# Binding the KH-like domain of Der

How does a small protein cover aromatic side chains on a β-sheet while satisfying the charged and polar groups around them? This is the problem posed by the KH-like domain of the GTPase Der from Chlamydia trachomatis serovar L2b, where the strands are bordered by basic loops and a helix bearing hydroxyl groups.

Target sequence: TKLSTSLVNKVLASAMQRHHPQVINGKRLRIYYAIHKTTTPFTFLLFINSNSLLTKPYELYLKNTLKAAFNLYRVPFDLEYKAKP

Starting minibinder, 93 residues: SKEELRKLERKDYQQQAAKVERDIEKAKKKLREMKATGKTGGKSLAELQKIIDTADALLPKIKKAAAAMDEKTFESLKAQAYTIIWPYMPDSD

The two are predicted to dock like this:
Amino acid sequence: TKLSTSLVNKVLASAMQRHHPQVINGKRLRIYYAIHKTTTPFTFLLFINSNSLLTKPYELYLKNTLKAAFNLYRVPFDLEYKAKP
Amino acid sequence: SKEELRKLERKDYQQQAAKVERDIEKAKKKLREMKATGKTGGKSLAELQKIIDTADALLPKIKKAAAAMDEKTFESLKAQAYTIIWPYMPDSD
């Protein structure tokens, strides 16, 4: 069963407010929208400004936040990204 | 109580719809700038205008679904809107 898109976006927005992404070359990672793409495996597609602004520590932070919010600790899941052209 | 929960849900839908409206307006501003400057990213002026028109057509449907608290329709319409507008939203707030 797919998770609510509204809830996914609220969780991510709250996480980014609690811990702002790193400034890189004068810009910060921005997530414009996220969708729960699939359930087998769980996949969240994040629309972002640039792949270069996504660091491994911050990606781990987002993954851990989603794991906690949706109790996905025992479920492998993926984050996919689509950057602006 | 159920009435309190319904009021909170209604307010949440209203806030979400308002956010989508603001995001559509930001994207339209960028699209209009692209038309005015001719820096279109490989799209014709007609193609840019069609994107504006499509986003405009979605907005009243999004507001209607929000007012009805129709979760399935509202989420589907929001997803349609963002898949259209996200490339034209600003890099920063």
């Amino acid at each position: 069963t797919k998770l609510s898109t509204s809830l996914v976006n609220k969780v991510l927005a709250s996480a980014m407010q609690r811990h702002h992404p790193q400034v890189i070359n004068g810009k910060r990672l921005r997530i414009y929208y996220a969708i729960h793409k699939t359930t087998t495996p769980f996949t969240f597609l994040l629309f972002i400004n640039s792949n270069s602004l996504l660091t491994k520590p911050y990606e781990l932070y987002l993954k851990n936040t989603l794991k906690a919010a949706f109790n996905l600790y025992r479920v492998p899941f993926d984050l996919e990204y689509k950057a602006k052209p | 109580s159920k009435e309190e929960l319904r009021k909170l849900e209604r307010k949440d839908y209203q806030q979400q719809a308002a956010k989508v409206e603001r995001d559509i307006e930001k994207a339209k501003k960028k699209l209009r700038e692209m038309k005015a400057t001719g820096k279109t990213g490989g799209k014709s002026l007609a193609e840019l205008q069609k994107i504006i028109d499509t986003a405009d057509a979605l907005l009243p449907k999004i507001k209607k679904a929000a007012a009805a608290m129709d979760e399935k329709t509202f989420e589907s319409l929001k997803a349609q809107a963002y898949t259209i507008i996200w490339p034209y939203m600003p890099d920063s707030d």

All structures and binding outcomes here come from computational prediction, not measurement.

Initially, the binder's third helix lies against target Tyr32, Tyr33 and Phe47, and its acidic tail reaches target Lys27, Arg30 and Lys84. Binder Gln16 and Glu75 hydrogen-bond to target Ser6. Each candidate is made from, and compared with, the best design so far, called the parent sequence.

## The third helix and its neighbours

The Q16H/E71D/E75R/Y82F candidate is predicted to bind far less well than the parent sequence. It has no reliably modelled position on the target, so its contacts are unknown. Both partners of target Ser6 change, one reversing charge, and the ring against target Tyr33 loses its hydroxyl. No single mutation can be blamed.

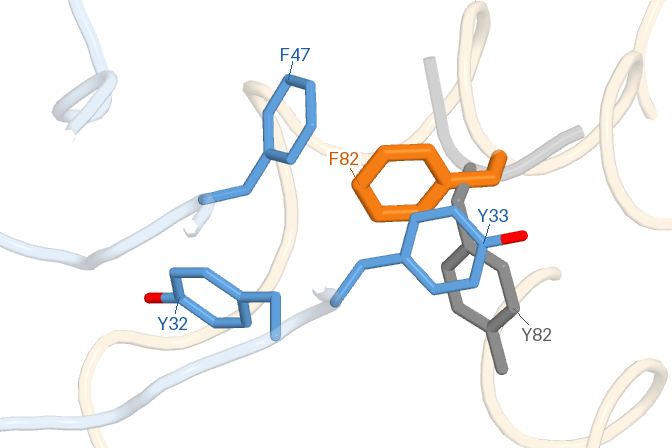
Y82F near target Tyr32, Tyr33 and Phe47, with the old side chain gray, the new one orange and target residues blue. Here and below, any dashes link polar atoms that lie close in one sampled model; the text follows the consensus of the predictions, so the two can differ.

E75T/W86E/S92T likely makes a much looser binder, again without a dependable complex. In the parent sequence, Trp86 rests against target Tyr32, Phe47 and Lys82 through Lys84. Exchanging that broad ring for a carboxylate, which is costly to bury, plausibly hurts, although the partners of target Ser6 and Arg30 change too.

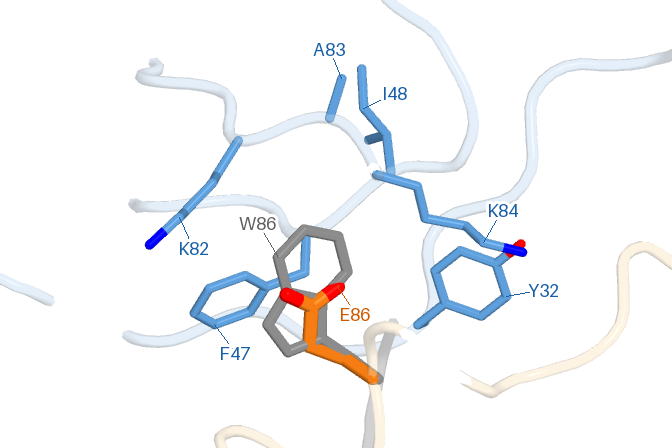
W86E overlaid on the earlier pose, near target Tyr32, Phe47 and Lys82 through Lys84.

If K78L is made, the binder is expected to bind better. Binder Lys78 only grazes target Ser6 and Tyr33, whereas leucine settles against Tyr33, suggesting that this ring prefers a nonpolar neighbour. Binder Asp91 also gains a backbone hydrogen bond with target Asn49. This candidate becomes the parent sequence.

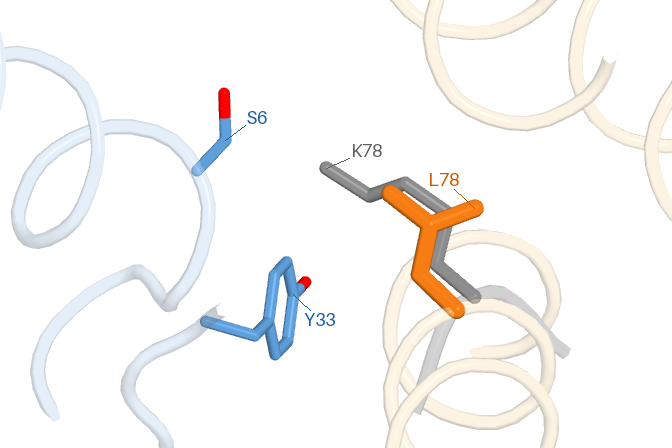
K78L beside target Ser6 and Tyr33.

For Q16I/E71I/A79S/S92E, we'd expect weaker binding than the parent's. Binder Ile16 touches target Ser6 but cannot make glutamine's hydrogen bond. Binder positions 71 and 79 have little contact before or after, and Glu92 keeps the backbone bond to target Arg30. Elsewhere, binder Trp86 leaves target Tyr32 and the bond to target Asn49 disappears, losses that may outweigh new contact with target Pro85.

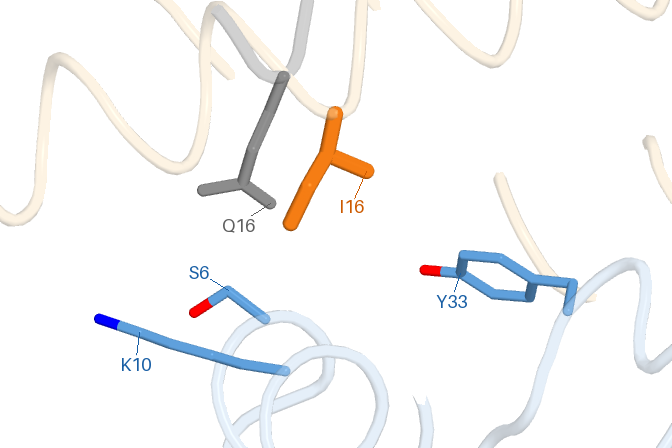
Q16I near target Ser6, Lys10 and Tyr33.

The predicted affinity of Q16H/T83Y trails the parent's. Binder His16 trades a hydrogen bond with target Ser6 for one with Tyr33. Where binder Thr83 skims target Phe47, tyrosine covers target Ile35, Leu45 and Phe47. However, binder Glu75 loses its bond to the target's Ser6 backbone, and binder Trp86 leaves target Tyr32. Added bulk may buy local contact at the expense of overall fit.

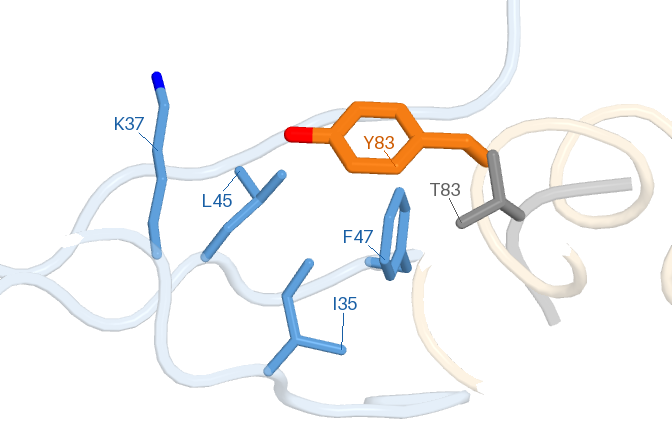
T83Y near target Ile35, Leu45 and Phe47.

In modelled binding, E75N/L78Y/Y82R greatly underperforms the parent sequence. Binder Tyr78 meets target Thr5 and Ile35 instead of Tyr33, while Arg82 stretches across target Tyr33, Ile35 and Phe47. Binder Asn75 bonds to target Leu3 and Thr5, replacing glutamate's bonds along Ser4 to Ser6. The whole binder shifts and its Met89 leaves target Tyr32, so these new contacts probably reflect a poorer seating.

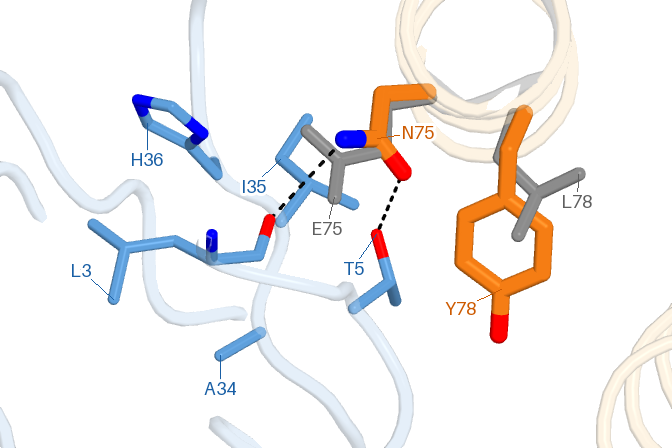
E75N/L78Y near target Leu3, Thr5 and Ile35, with the old binder overlaid on the new pose.

## The tail and the target's basic loops

P87W/M89L/P90D/D91T likely loosens binding greatly, and no trustworthy arrangement emerges. The parent's Met89 and Pro90 make backbone hydrogen bonds with the target, and its Asp91 forms salt bridges with target Lys27 and Lys84. Threonine cannot supply that charge, and removing both prolines may make the tail harder to order.

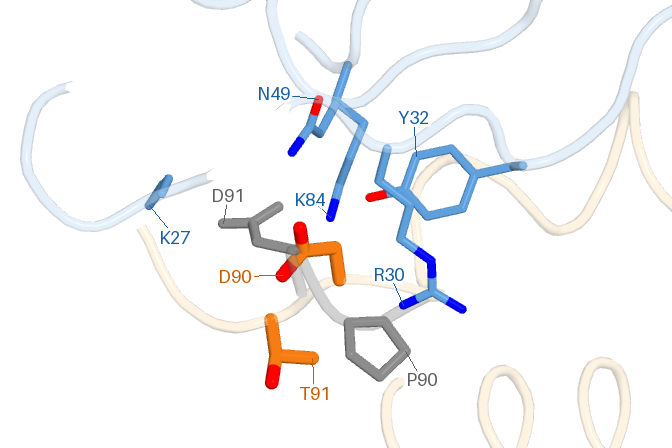
P90D/D91T overlaid on the earlier pose, near target Lys27, Arg30, Tyr32 and Lys84.

With K43L/E71N/P87K, the binder is predicted to bind better, and all three mutations are carried forward. The contacts do not explain why. Binder position 43 remains without a steady partner, position 71 loses a glancing contact with target Ser4, and Lys87 only brushes target Lys84, much as proline does.

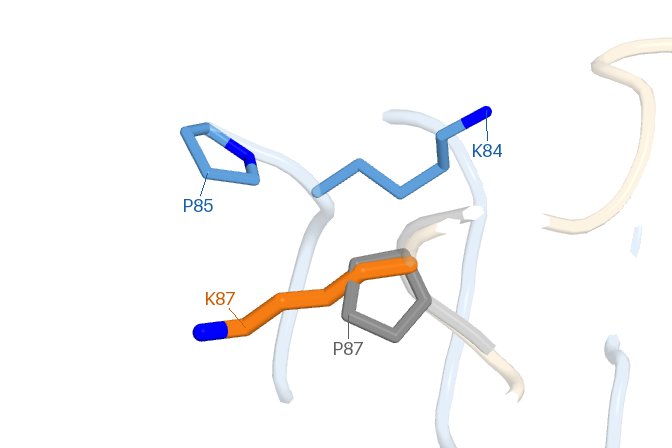
P87K beside target Lys84 and Pro85.

For Q16E/Y82F/M89E/P90I, we'd expect much weaker binding, and the binder cannot be placed with confidence. The parent's Gln16 makes only faint contact, but its Tyr82 lies against target Tyr33, and its Met89 and Pro90 engage target Tyr32. Putting a charge beside that ring while removing proline's rigidity could unsettle the tail, though neither change is isolated.

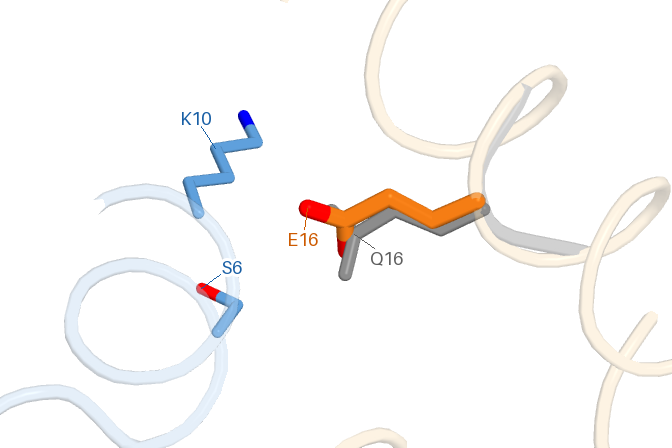
Q16E overlaid on the earlier pose, near target Ser6 and Lys10.

The computed affinity of K35M/K87P/S92D falls far below the parent's. Binder position 35 has no steady target contact, and the restored Pro87 only skims target Lys84 and Pro85. The clearest change is that binder Asp92 loses serine's backbone hydrogen bond to target Arg30 and forms no salt bridge in exchange. Nearby opposite charges do not necessarily pair.

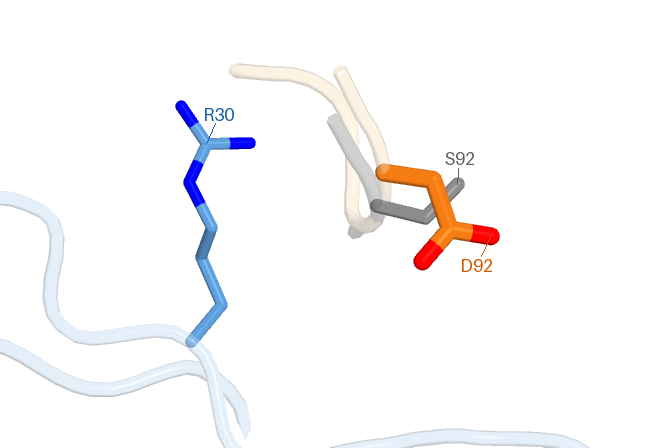
S92D beside target Arg30.

## Where the third helix meets the tail

The predicted binding of S44T/W86Y parallels that of the parent sequence, which is retained. Binder Tyr86 preserves tryptophan's contacts with target Phe47 and Lys82 through Lys84 but gives up Tyr32, while binder Lys87 now leans on target Pro85. Binder position 44 stays out of the interface. A smaller aromatic ring appears sufficient here.

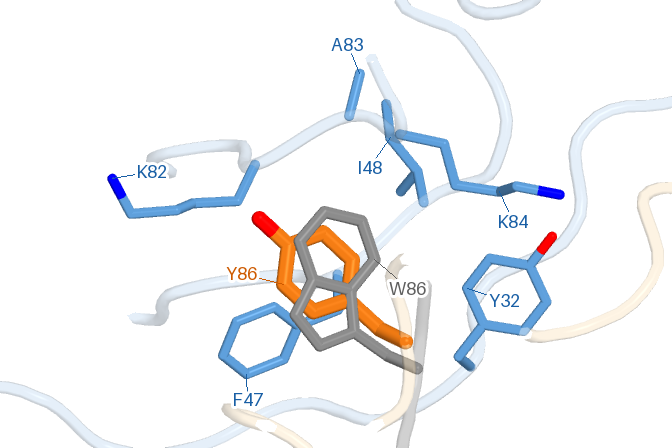
W86Y near target Tyr32, Phe47 and Lys82 through Lys84.

M89Y likely makes a far looser binder. Like methionine, tyrosine touches target Tyr32 and makes a backbone bond to target Lys84. Its neighbours fare less well: binder Trp86 loses contact with target Tyr32, and binder Pro90 loses its backbone bond to the same residue. The rigid ring may disturb a junction that flexible methionine accommodates.

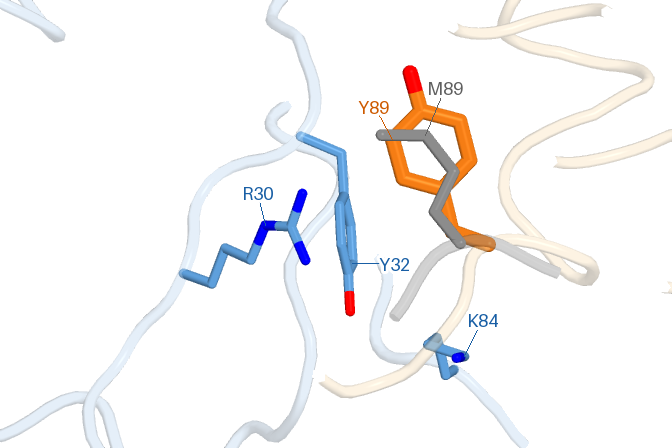
M89Y near target Arg30, Tyr32 and Lys84.

If A57K/K87P/S92D is made, the binder is expected to bind much worse. Binder position 57 has no lasting target contact, and position 87 still only grazes target Lys84. Once more, binder Asp92 loses the backbone bond to target Arg30. The recurrence points to the K87P/S92D pair without separating its members.

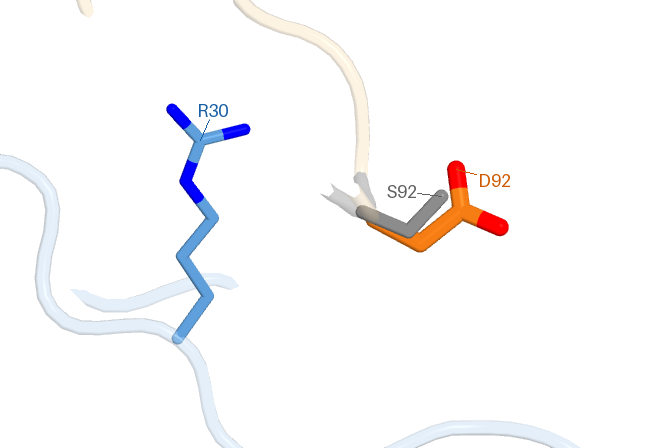
S92D with target Arg30.

## The first helix and the polar rim

For E33K/K35M, we'd expect binding on par with the parent's, and the parent sequence stays. Neither binder position holds a target contact before or after mutation, which fits the neutral result. It also makes K35M a less likely cause of the earlier loss with K87P/S92D.

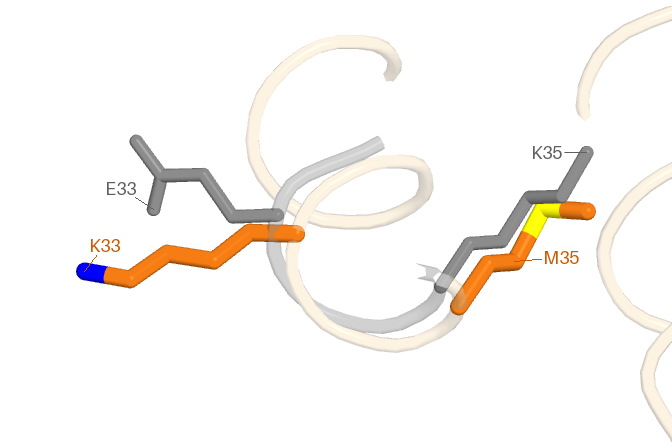
E33K/K35M, with no target residue close enough to draw.

K30T/W86Y outperforms the parent sequence in predicted binding and replaces it. Binder Tyr86 again keeps tryptophan's contacts except target Tyr32, and binder Lys87 meets target Pro85. The hydrogen bonds of binder Glu75 concentrate on target Thr5, leaving Ser4 and Ser6. Because W86Y is neutral alongside S44T, K30T may help indirectly, although that position has no steady target contact.

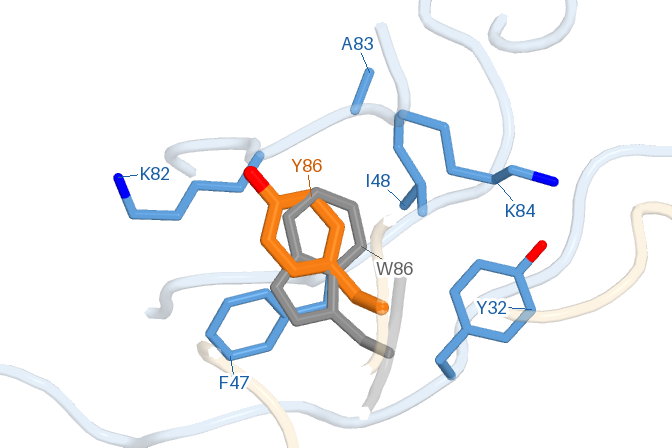
W86Y beside target Tyr32, Phe47, Ala83 and Lys84.

The modelled affinity of E75R/L78A/K87L/D91L trails the parent's by a wide margin, with no credible docked structure. The mutations alter the partners of target Thr5 and Pro85, shorten the side chain against target Tyr33, and remove the carboxylate bridging target Lys27 and Lys84. Several parts of the interface probably suffer together.

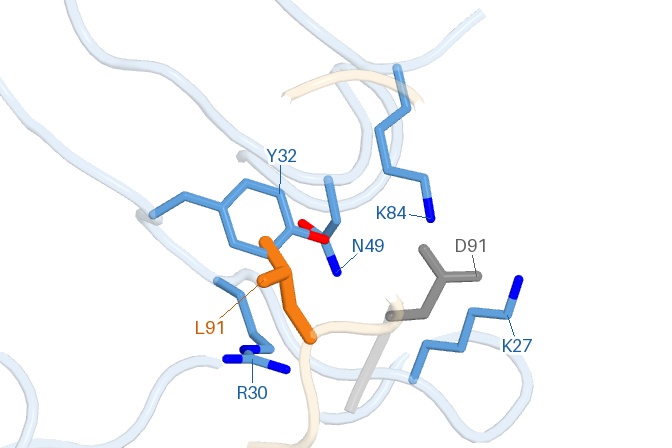
D91L overlaid on the earlier pose, near target Lys27, Asn49 and Lys84.

Q14E/A17L/E33K/S44T likely makes a tighter binder, and it becomes the parent sequence. None of these positions steadily touches the target, before or after. Elsewhere, binder Lys19 gains a hydrogen bond to the backbone of target Tyr32, while binder Pro90 loses its backbone bond to target Arg30. The benefit seems indirect and cannot be assigned to one mutation.

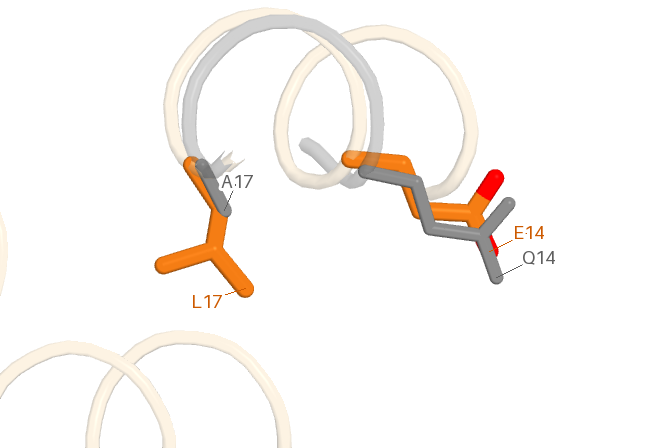
Q14E/A17L, with no target residue near enough to show.

## The tail beside target Arg30 and Tyr32

If D91E/D93L is made, the binder is predicted to bind worse. Binder Glu91 preserves the salt bridges with target Lys27 and Lys84, but Leu93 gives up aspartate's bridge to target Arg30 and finds no replacement. That lost charge pair is the likelier cause, though the longer side chain at 91 could contribute.

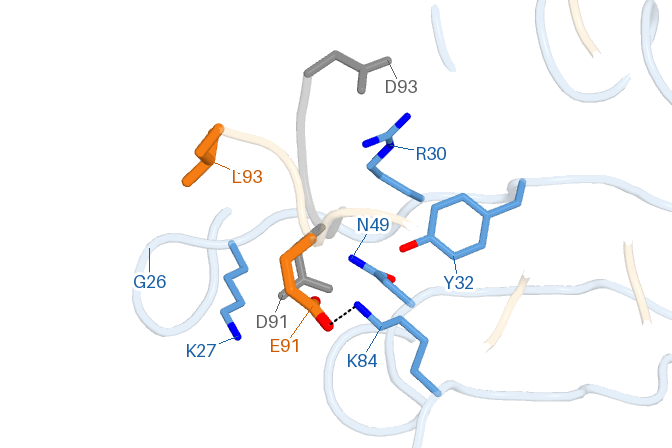
D91E/D93L near target Lys27, Arg30 and Lys84.

For M89Y on this parent sequence, we'd expect far weaker binding. Tyrosine retains methionine's contacts with target Tyr32 and Lys84, yet binder Pro90 again loses its backbone bond to target Tyr32. Binder Asp91 also fits less closely against target Lys27. Similar disruption in two backgrounds supports the inference that the ring displaces the neighbouring tail.

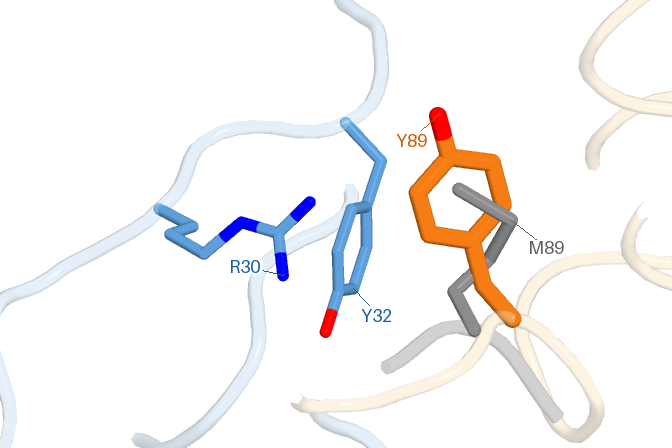
M89Y beside target Arg30 and Tyr32.

## The whole interface

The best design overall combines Q14E/A17L/K30T/E33K/K43L/S44T/E71N/K78L/W86Y/P87K. Its interface is confidently modelled, and it is predicted to bind far better than the starting design.

Final sequence: SKEELRKLERKDYEQQLAKVERDIEKAKKTLRKMKATGKTGGLTLAELQKIIDTADALLPKIKKAAAAMDNKTFESLLAQAYTIIYKYMPDSD

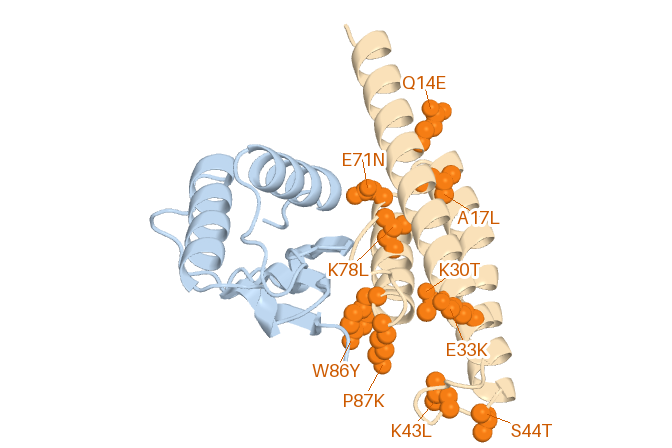
The final complex, with the target pale blue, the binder pale orange and side chains that differ from the start as orange spheres.

The predictions favor a nonpolar face on the binder's third helix: leucine at 78 against target Tyr33, alanine at 79 against target Ile35, and aromatic rings at 82 and 86 around target Phe47. Either tyrosine or tryptophan serves at 86. Only K78L is isolated as a gain, and many other retained mutations lie outside the interface.

Around that face, the favored design keeps polar partners. Binder Asp12, Gln16 and Glu75 meet the target helix carrying Thr5, Ser6 and Lys10, and binder Lys19 bonds to the backbone of target Tyr32. In the tail, the predictions favor flexible Met89 and rigid Pro90 beside target Tyr32, serine over aspartate at 92, and acids at 91 and 93 to pair with target Lys27, Lys84 and Arg30.

They argue most directly against tyrosine at binder position 89. With less certainty, because the mutations come in groups, they also disfavor arginine at 75, charges at 82, 86 or 89, tyrosine at 78 or 83, and removal of the tail's acids. On this target, extra contact appears worthwhile only when the surrounding fit survives.